The starting design is a 67-residue minibinder that lays two helices against a LysR family transcriptional regulator from Gammaproteobacteria. Every structure and binding effect here comes from computer prediction, not experiment.

Target sequence, possibly a single domain: MLEQQSTLALLQSFEIAARHMSFTLAAKELNLTQGAMSHRIRQLEALLGFRVFIRMTRKLVLTVEGERLLLTLSPSLRAINAEVEDIRSQSLCCDQLILATVLDCM

Starting binder: SPELKEARAIVNRRLDILGDQMMAVQREYRANGRKDFKGYRRAMARISKRYKAAEKLLDEIEEAEEQ

Co-folded model of the target and the binder:
Amino acid sequence: MLEQQSTLALLQSFEIAARHMSFTLAAKELNLTQGAMSHRIRQLEALLGFRVFIRMTRKLVLTVEGERLLLTLSPSLRAINAEVEDIRSQSLCCDQLILATVLDCM
Amino acid sequence: SPELKEARAIVNRRLDILGDQMMAVQREYRANGRKDFKGYRRAMARISKRYKAAEKLLDEIEEAEEQ
């Protein structure tokens, strides 16, 4: 039984699948089976109300809707990830500076 | 039925060709910096319409084979 995924997690799965244009390769990046990846894309499409892929026997193709969504999605996910890393690095840096200052006062 | 088997093979080949055409259109759109969205959308719409029609025909053939 597959767990329900958040909308953001489903969108991330779509972005990864679109980078690989292969559910098998995308699943490998996420440590999922191909079937689990395919199921996530179906869940996303049900939630969105439109298809993002055309699934063919031996190939995967983005729909026009999928291509449009990806143009906004990819830079947005990248910006979010960059901001999280920025905040984490500043927090770690501040903690290290505080510790170094305390040690210097000793 | 050999006639239905041959029809299925023809339609499957058509689906594969249409898929290759969609991939080529998307590759060209991306390679040109995604500058011509209108042209891309029109080309994809034409191919997708033919693809959907071929899929429907394949479904009808498969139903006929099942009786």
């Amino acid at each position: 039984m597959l767990e329900q995924q958040s909308t953001l997690a489903l969108l991330q799965s779509f972005e990864i699948a679109a980078r690989h244009m292969s559910f098998t390769l995308a699943a490998k990046e996420l440590n999922l089976t191909q079937g689990a990846m395919s199921h996530r894309i179906r869940q996303l499409e049900a939630l969105l109300g439109f298809r993002v892929f055309i699934r063919m026997t031996r190939k995967l193709v983005l729909t026009v809707e999928g291509e449009r969504l990806l143009l906004t999605l990819s830079p947005s996910l990248r910006a979010i990830n960059a901001e999280v890393e920025d905040i984490r690095s500043q927090s770690l840096c501040c903690d290290q500076l505080i510790l170094a200052t305390v040690l210097d006062c000793m | 039925s050999p006639e239905l088997k041959e029809a299925r093979a023809i339609v499957n080949r058509r689906l594969d060709i249409l898929g290759d055409q969609m991939m080529a259109v998307q590759r060209e759109y991306r390679a040109n910096g995604r500058k011509d969205f209108k042209g891309y959308r029109r080309a994809m719409a034409r191919i997708s319409k033919r693809y959907k029609a071929a899929e429907k025909l394949l479904d009808e053939i498969e139903e006929a084979e099942e009786q």

The binder's Met22, Met23 and Tyr51 cover a strand surface formed by the target's Ile54, Met56, Lys59 and Val61, while its second helix gathers around target Val64. Salt bridges reach the target's Lys59 and Glu67. Each trial mutates the binder and is compared with the reference, the best design so far, initially this one.

## Trial 1: Met22, Tyr29, Tyr40

What does Met22Asp/Tyr29Trp/Tyr40Phe do? In the first helix, Met22 touches target Ile54 and Val61, and Tyr29 touches target Glu67. Tyr40, in the second, meets target Val64 and Glu67.

Result: Predicted affinity is about the same, and the reference stays. The binder sits differently, with Asp22 salt-bridged to target Arg51 and both new rings against target Phe50. These contacts may offset those lost.

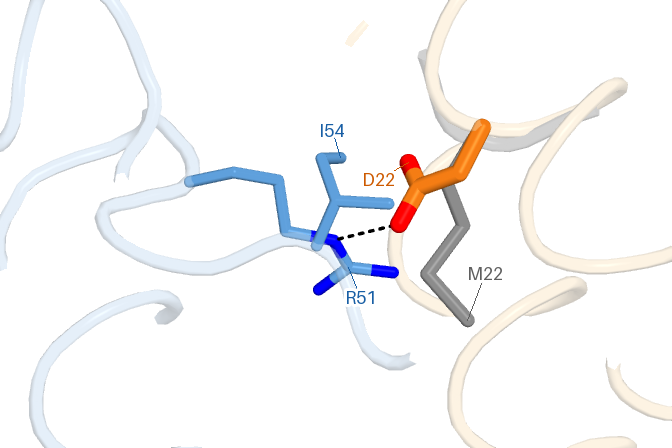
Met22Asp by target Arg51 and Ile54, with the old binder overlaid on the new pose (old side chain gray, new orange, target residues blue). These views use one predicted model apiece and draw its polar contacts as dashes; a bond that most other predictions lack is treated as absent in the text.

## Trial 2: Gly19, Arg34, Tyr40

How does Gly19Tyr/Arg34Tyr/Tyr40Phe fare? Gly19 grazes target Met56, Lys59 and Val61, the loop residue Arg34 pairs with target Glu67, and Tyr40 touches target Val64 and Glu67.

Result: The mutations are predicted to diminish binding and are dropped. No reliable placement emerges, perhaps because a bulky ring crowds the space glycine left.

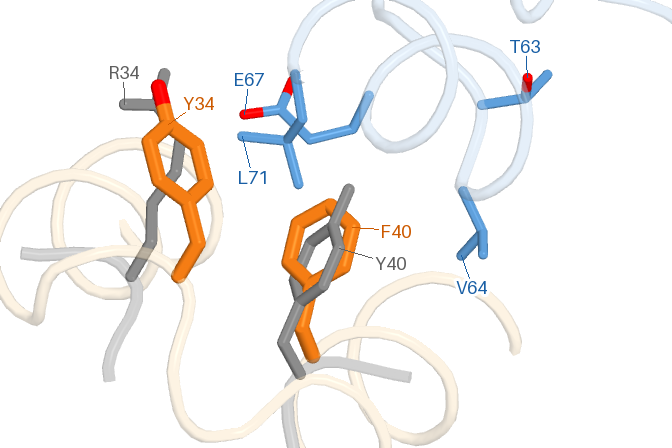
Tyr40Phe and Arg34Tyr near target Val64 and Glu67.

## Trial 3: Tyr29, Arg30, Tyr40

What follows from Tyr29Ala/Arg30Gln/Tyr40Phe? All three original residues contact target Glu67, Arg30 through a salt bridge.

Result: This is a predicted loss, with an uncertain pose. Removing a ring, a charge and a hydroxyl together may leave that glutamate poorly partnered.

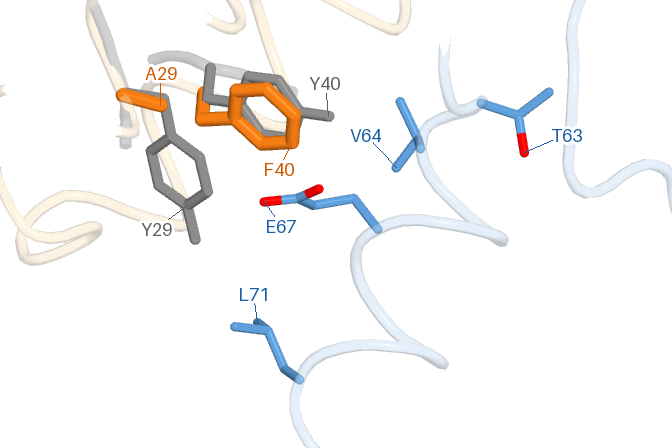
Tyr40Phe and Tyr29Ala beside target Val64 and Glu67.

## Trial 4: Gln26, Tyr29, Phe37, Tyr51

What is the effect of Gln26Met/Tyr29Arg/Phe37Glu/Tyr51Lys? Gln26 hydrogen-bonds to the backbone of target Leu62. Tyr29 rests against target Glu67, Phe37 against target Val64, and Tyr51 against target Ile54 and Met56.

Result: The variant is inferior by the score and cannot be placed reliably. Charged side chains are probably poor substitutes for rings covering nonpolar surface.

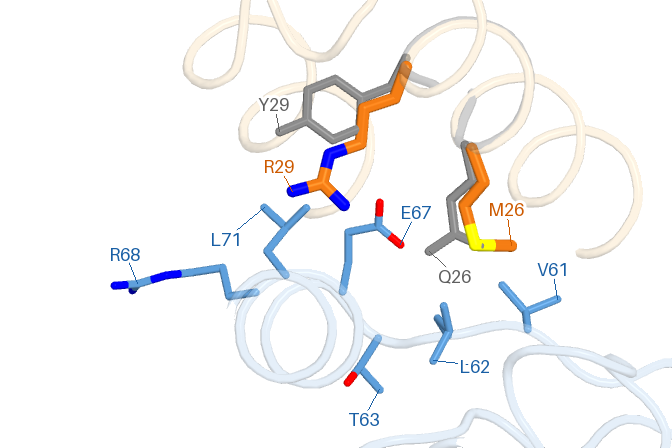
Gln26Met and Tyr29Arg overlaid on the earlier pose, near target Leu62 and Glu67.

## Trial 5: Asp20, Met23, Tyr29, Arg34

Where does Asp20Arg/Met23Gln/Tyr29His/Arg34His lead? Asp20 pairs with target Lys59, and Met23 lies against that lysine and target Val61. Tyr29 and Arg34 contact target Glu67.

Result: Predicted affinity is lower, and the pose is unresolved. Arg20 could repel the lysine, while glutamine offers the valine less nonpolar surface.

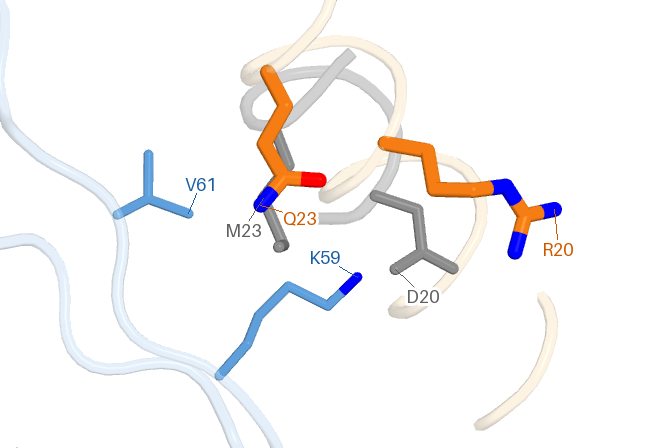
Met23Gln and Asp20Arg by target Lys59 and Val61.

## Trial 6: Asp16, Gln26, Tyr40

What about Asp16Glu/Gln26Met/Tyr40Trp? Asp16, in the first helix, forms a salt bridge with target Lys59. Gln26 bonds to target Leu62, and Tyr40 touches target Val64.

Result: The design is predicted to bind more weakly, without a dependable pose. Tryptophan may be too large for this arrangement, but its effect is not isolated.

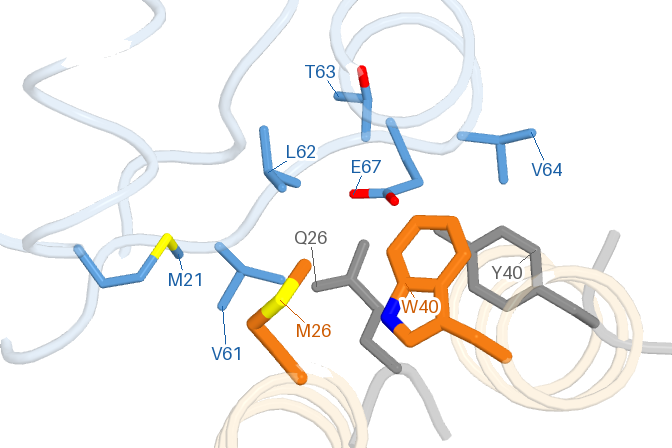
Gln26Met and Tyr40Trp near target Leu62, Val64 and Glu67.

## Trial 7: Asp16, Tyr40, Tyr51

How does Asp16Asn/Tyr40Phe/Tyr51Thr compare? Asp16 pairs with target Lys59, Tyr40 meets target Val64 and Glu67, and Tyr51 covers target Ile54 and Met56.

Result: A predicted loss leaves the reference in place, and the variant's position is uncertain. Asparagine lacks the charge for a salt bridge, and threonine probably cannot match the ring's reach.

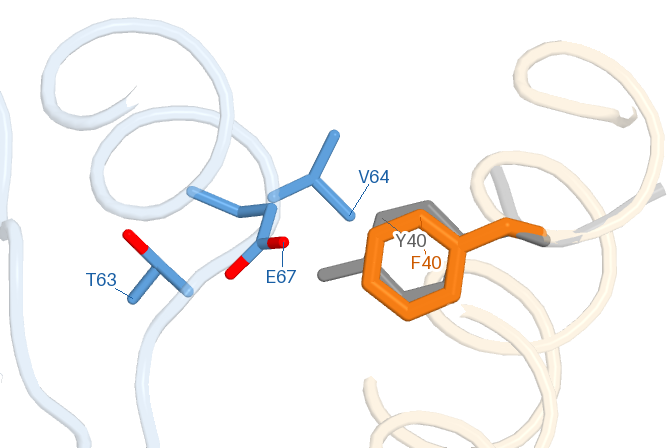
Tyr40Phe overlaid on the earlier pose, beside target Thr63, Val64 and Glu67.

## Trial 8: Gln26, Arg30, Tyr40, Met44

What happens with Gln26Leu/Arg30Tyr/Tyr40His/Met44Glu? Gln26 bonds to target Leu62 and Arg30 pairs with target Glu67. Tyr40 and Met44 both touch target Val64.

Result: The set is predicted to diminish binding, and no trustworthy pose appears. It removes the arginine's charge and puts an acid by the valine, both plausible costs.

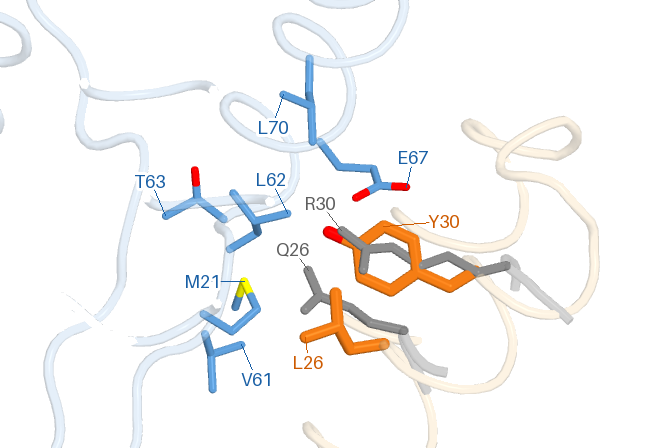
Gln26Leu and Arg30Tyr overlaid on the earlier pose, near target Leu62 and Glu67.

## Trial 9: Asp16, Tyr29, Tyr40

What does Asp16Tyr/Tyr29Phe/Tyr40Leu bring? Asp16 is salt-bridged to target Lys59, and both tyrosines lie against target Glu67.

Result: Predicted affinity is lower. With no clear pose, the cause is open, though the lost charge and less polar surroundings for the glutamate could contribute.

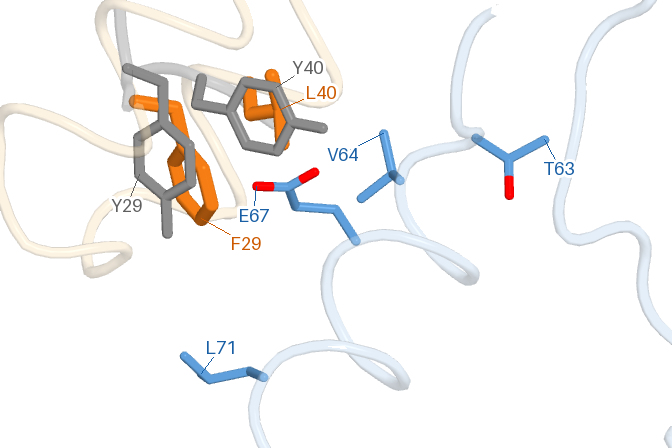
Tyr40Leu and Tyr29Phe by target Val64, Glu67 and Leu71.

## Trial 10: Gln26, Arg34, Tyr40

How does Gln26Val/Arg34Met/Tyr40Leu turn out? Gln26 bonds to the backbone of target Leu62, while Arg34 and Tyr40 contact target Glu67.

Result: It is inferior by the score, and its placement is doubtful. These nonpolar side chains may give up polar contacts without adding enough packing in return.

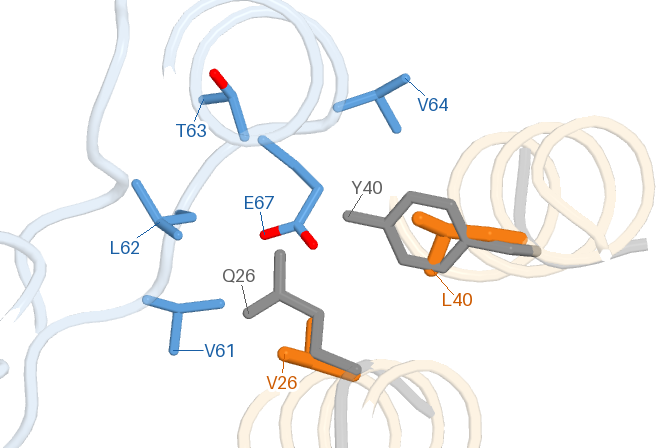
Gln26Val and Tyr40Leu overlaid on the earlier pose, near target Leu62 and Val64.

## Trial 11: Gly19, Asp20, Tyr29, Arg34

What comes of Gly19Ser/Asp20Arg/Tyr29Phe/Arg34Lys? Gly19 lightly brushes the target's strands, Asp20 pairs with target Lys59, and Tyr29 and Arg34 meet target Glu67.

Result: The variant is predicted to bind more weakly and has no settled pose. As in trial 5, reversing the charge opposite the lysine is a possible cause.

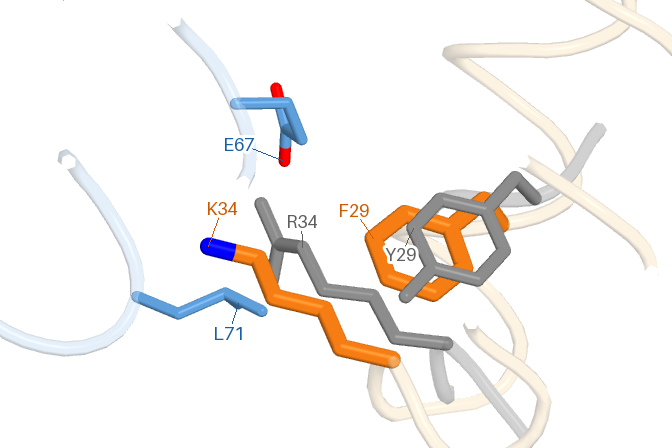
Arg34Lys and Tyr29Phe beside target Glu67 and Leu71.

## Trial 12: Asp16, Gln26, Tyr40, Arg41

What changes with Asp16Phe/Gln26Tyr/Tyr40Gln/Arg41Tyr? Asp16 pairs with target Lys59, Gln26 bonds to target Leu62, and Tyr40 and Arg41 rest against target Val64.

Result: The outcome is a predicted loss. The new rings may fit poorly, but the pose is too uncertain to tell.

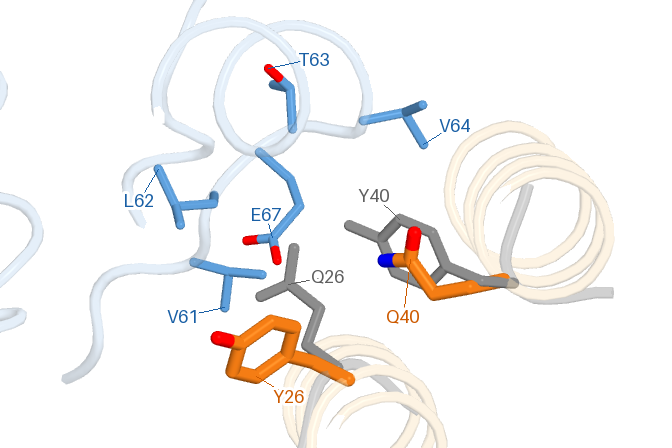
Gln26Tyr and Tyr40Gln overlaid on the earlier pose, near target Leu62 and Val64.

## Trial 13: Asp16, Gln26, Arg30, Phe37

How does Asp16Leu/Gln26Gly/Arg30Gly/Phe37Leu perform? The original residues contact the target's Lys59, Leu62, Glu67 and Val64, respectively.

Result: Predicted affinity is lower, with no firm placement. The glycines remove contacting side chains and may also loosen the first helix.

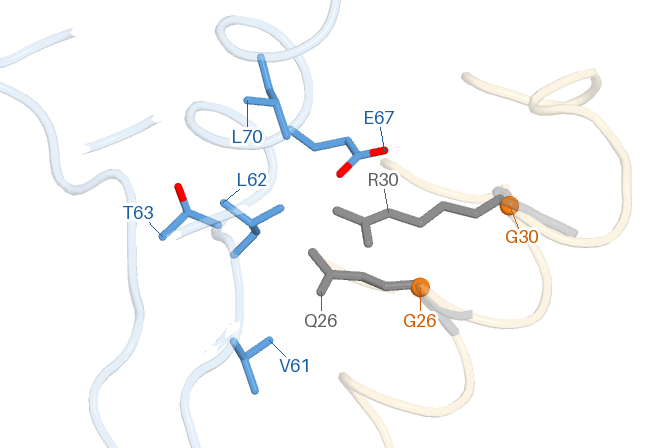
Gln26Gly and Arg30Gly overlaid on the earlier pose, by target Leu62 and Glu67.

## Trial 14: Gln26, Phe37, Lys56

What does Gln26Met/Phe37Tyr/Lys56Glu do? Gln26 bonds to the backbone of target Leu62, and Phe37 touches target Val64. Lys56, in the second helix, has no consistent target contact.

Result: This is a large predicted gain, and the variant becomes the reference. The binder shifts, and Met26 nestles against target Ile54, Thr63 and Val64, a largely nonpolar patch suited to its flexible side chain. Tyr37 hydrogen-bonds to target Glu65, which phenylalanine's ring cannot do, and Glu56 forms a salt bridge with target Arg42.

The binder's Asp16 gains hydrogen bonds to target Thr57. Its Asp20 loses the salt bridge to target Lys59, and its Tyr29 and Arg34 part from target Glu67. Gln26Met also appeared in the predicted losses of trials 4 and 6, so its value probably depends on context, and no single mutation can be credited.

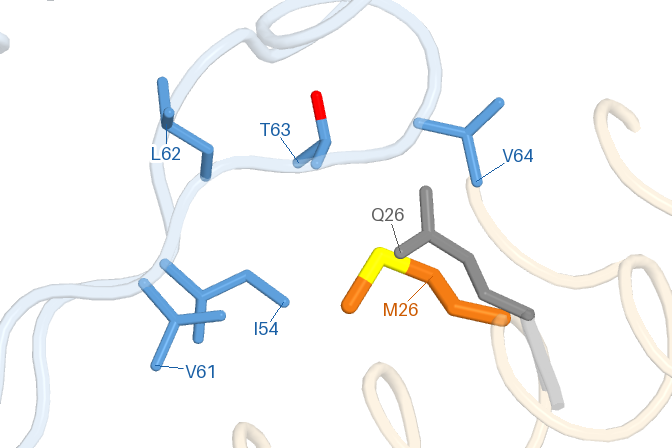
Gln26Met among target Ile54, Thr63 and Val64, with the old binder overlaid on the new pose.

## Trial 15: Arg8, Asn12, Asp20

What is the effect of Arg8Gln/Asn12Asp/Asp20Glu, all in the first helix? Arg8 has no lasting target contact, Asn12 grazes target Thr57, and Asp20 now skims target Met56.

Result: Predicted binding is essentially unchanged, so the reference stays. The longer Glu20 rests against target Met56, apparently to little effect, while Gln8 and Asp12 remain peripheral.

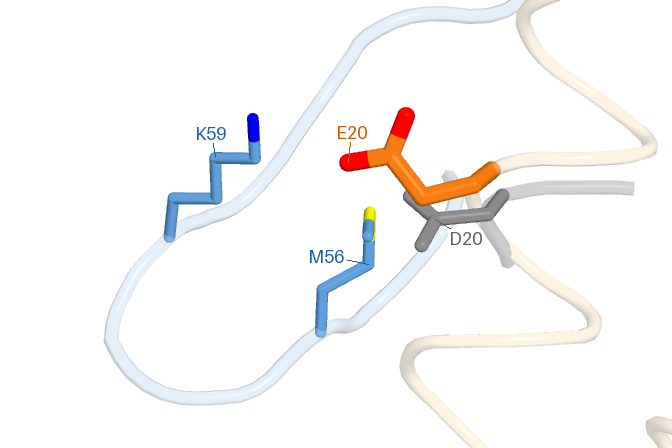
Asp20Glu beside target Met56 and Lys59.

## Trial 16: Asn12, Asp20, Lys52, Glu55

How does Asn12Asp/Asp20Glu/Lys52Asp/Glu55Asp fare? Asn12 and Asp20 lightly touch target Thr57 and Met56, respectively. In the second helix, Lys52 has no consistent contact, while Glu55 touches target Arg42 and pairs with target Arg51 but lies near the like-charged target Glu45.

Result: The mutations are predicted to boost binding, and all are carried forward. Asp52 pairs with target Arg51, and the shorter Asp55 forms salt bridges with target Arg42, Arg51 and Arg55, no longer crowding target Glu45. The binder's Glu62 gains a hydrogen bond to target Gln34, while its Tyr51 loses packing against target Arg55.

Asp12 and Glu20 behave as in trial 15, where predicted binding hardly moved. The gain therefore probably comes from Asp52 and Asp55 complementing the arginine cluster, though their shares cannot be separated.

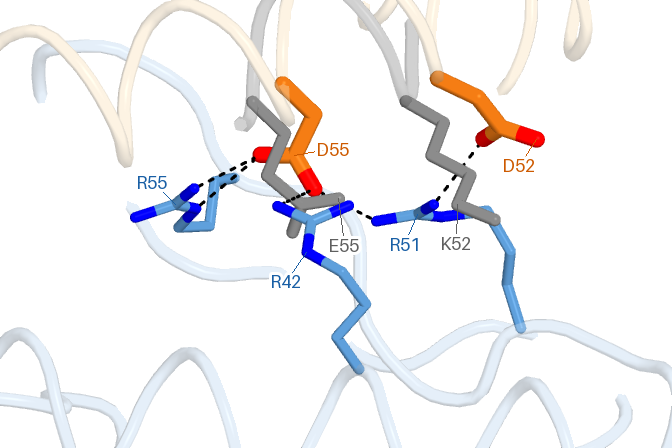
Glu55Asp and Lys52Asp facing target Arg42, Arg51 and Arg55.

## The final design and the target's preferences

The best design combines trials 14 and 16 as Asn12Asp/Asp20Glu/Gln26Met/Phe37Tyr/Lys52Asp/Glu55Asp/Lys56Glu. Its interface is confidently modelled, and its predicted affinity is far higher than the start's.

Final binder: SPELKEARAIVDRRLDILGEQMMAVMREYRANGRKDYKGYRRAMARISKRYDAADELLDEIEEAEEQ

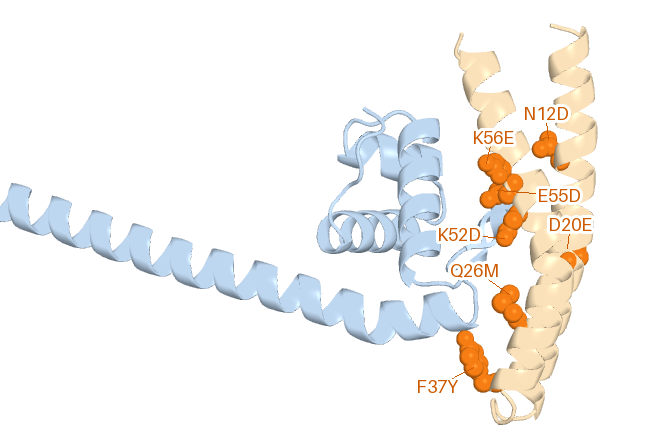
The final complex, with the target pale blue, the binder pale orange and side chains changed from the start as orange spheres.

The predictions favor a nonpolar center, with binder Met22, Met23, Met26, Tyr29, Tyr40 and Tyr51 covering target Ile54, Met56, Val61 and Val64. Around it, they favor matched polar groups: binder Tyr37, Tyr40 and Arg41 for target Glu65, binder Arg30 for target Glu67, and binder Asp16 for target Thr57. Toward the end of the second helix, they favor acids at binder positions 52, 55, 56, 59 and 62, facing target Arg42, Arg51 and Arg55.

Since mutations always came in groups, the cautions are tentative. The predictions lean against removing binder Arg30, placing arginine at 20, enlarging Gly19, replacing Tyr40, or trading the nonpolar contacts at 23, 37, 44 and 51 for charged or small polar side chains.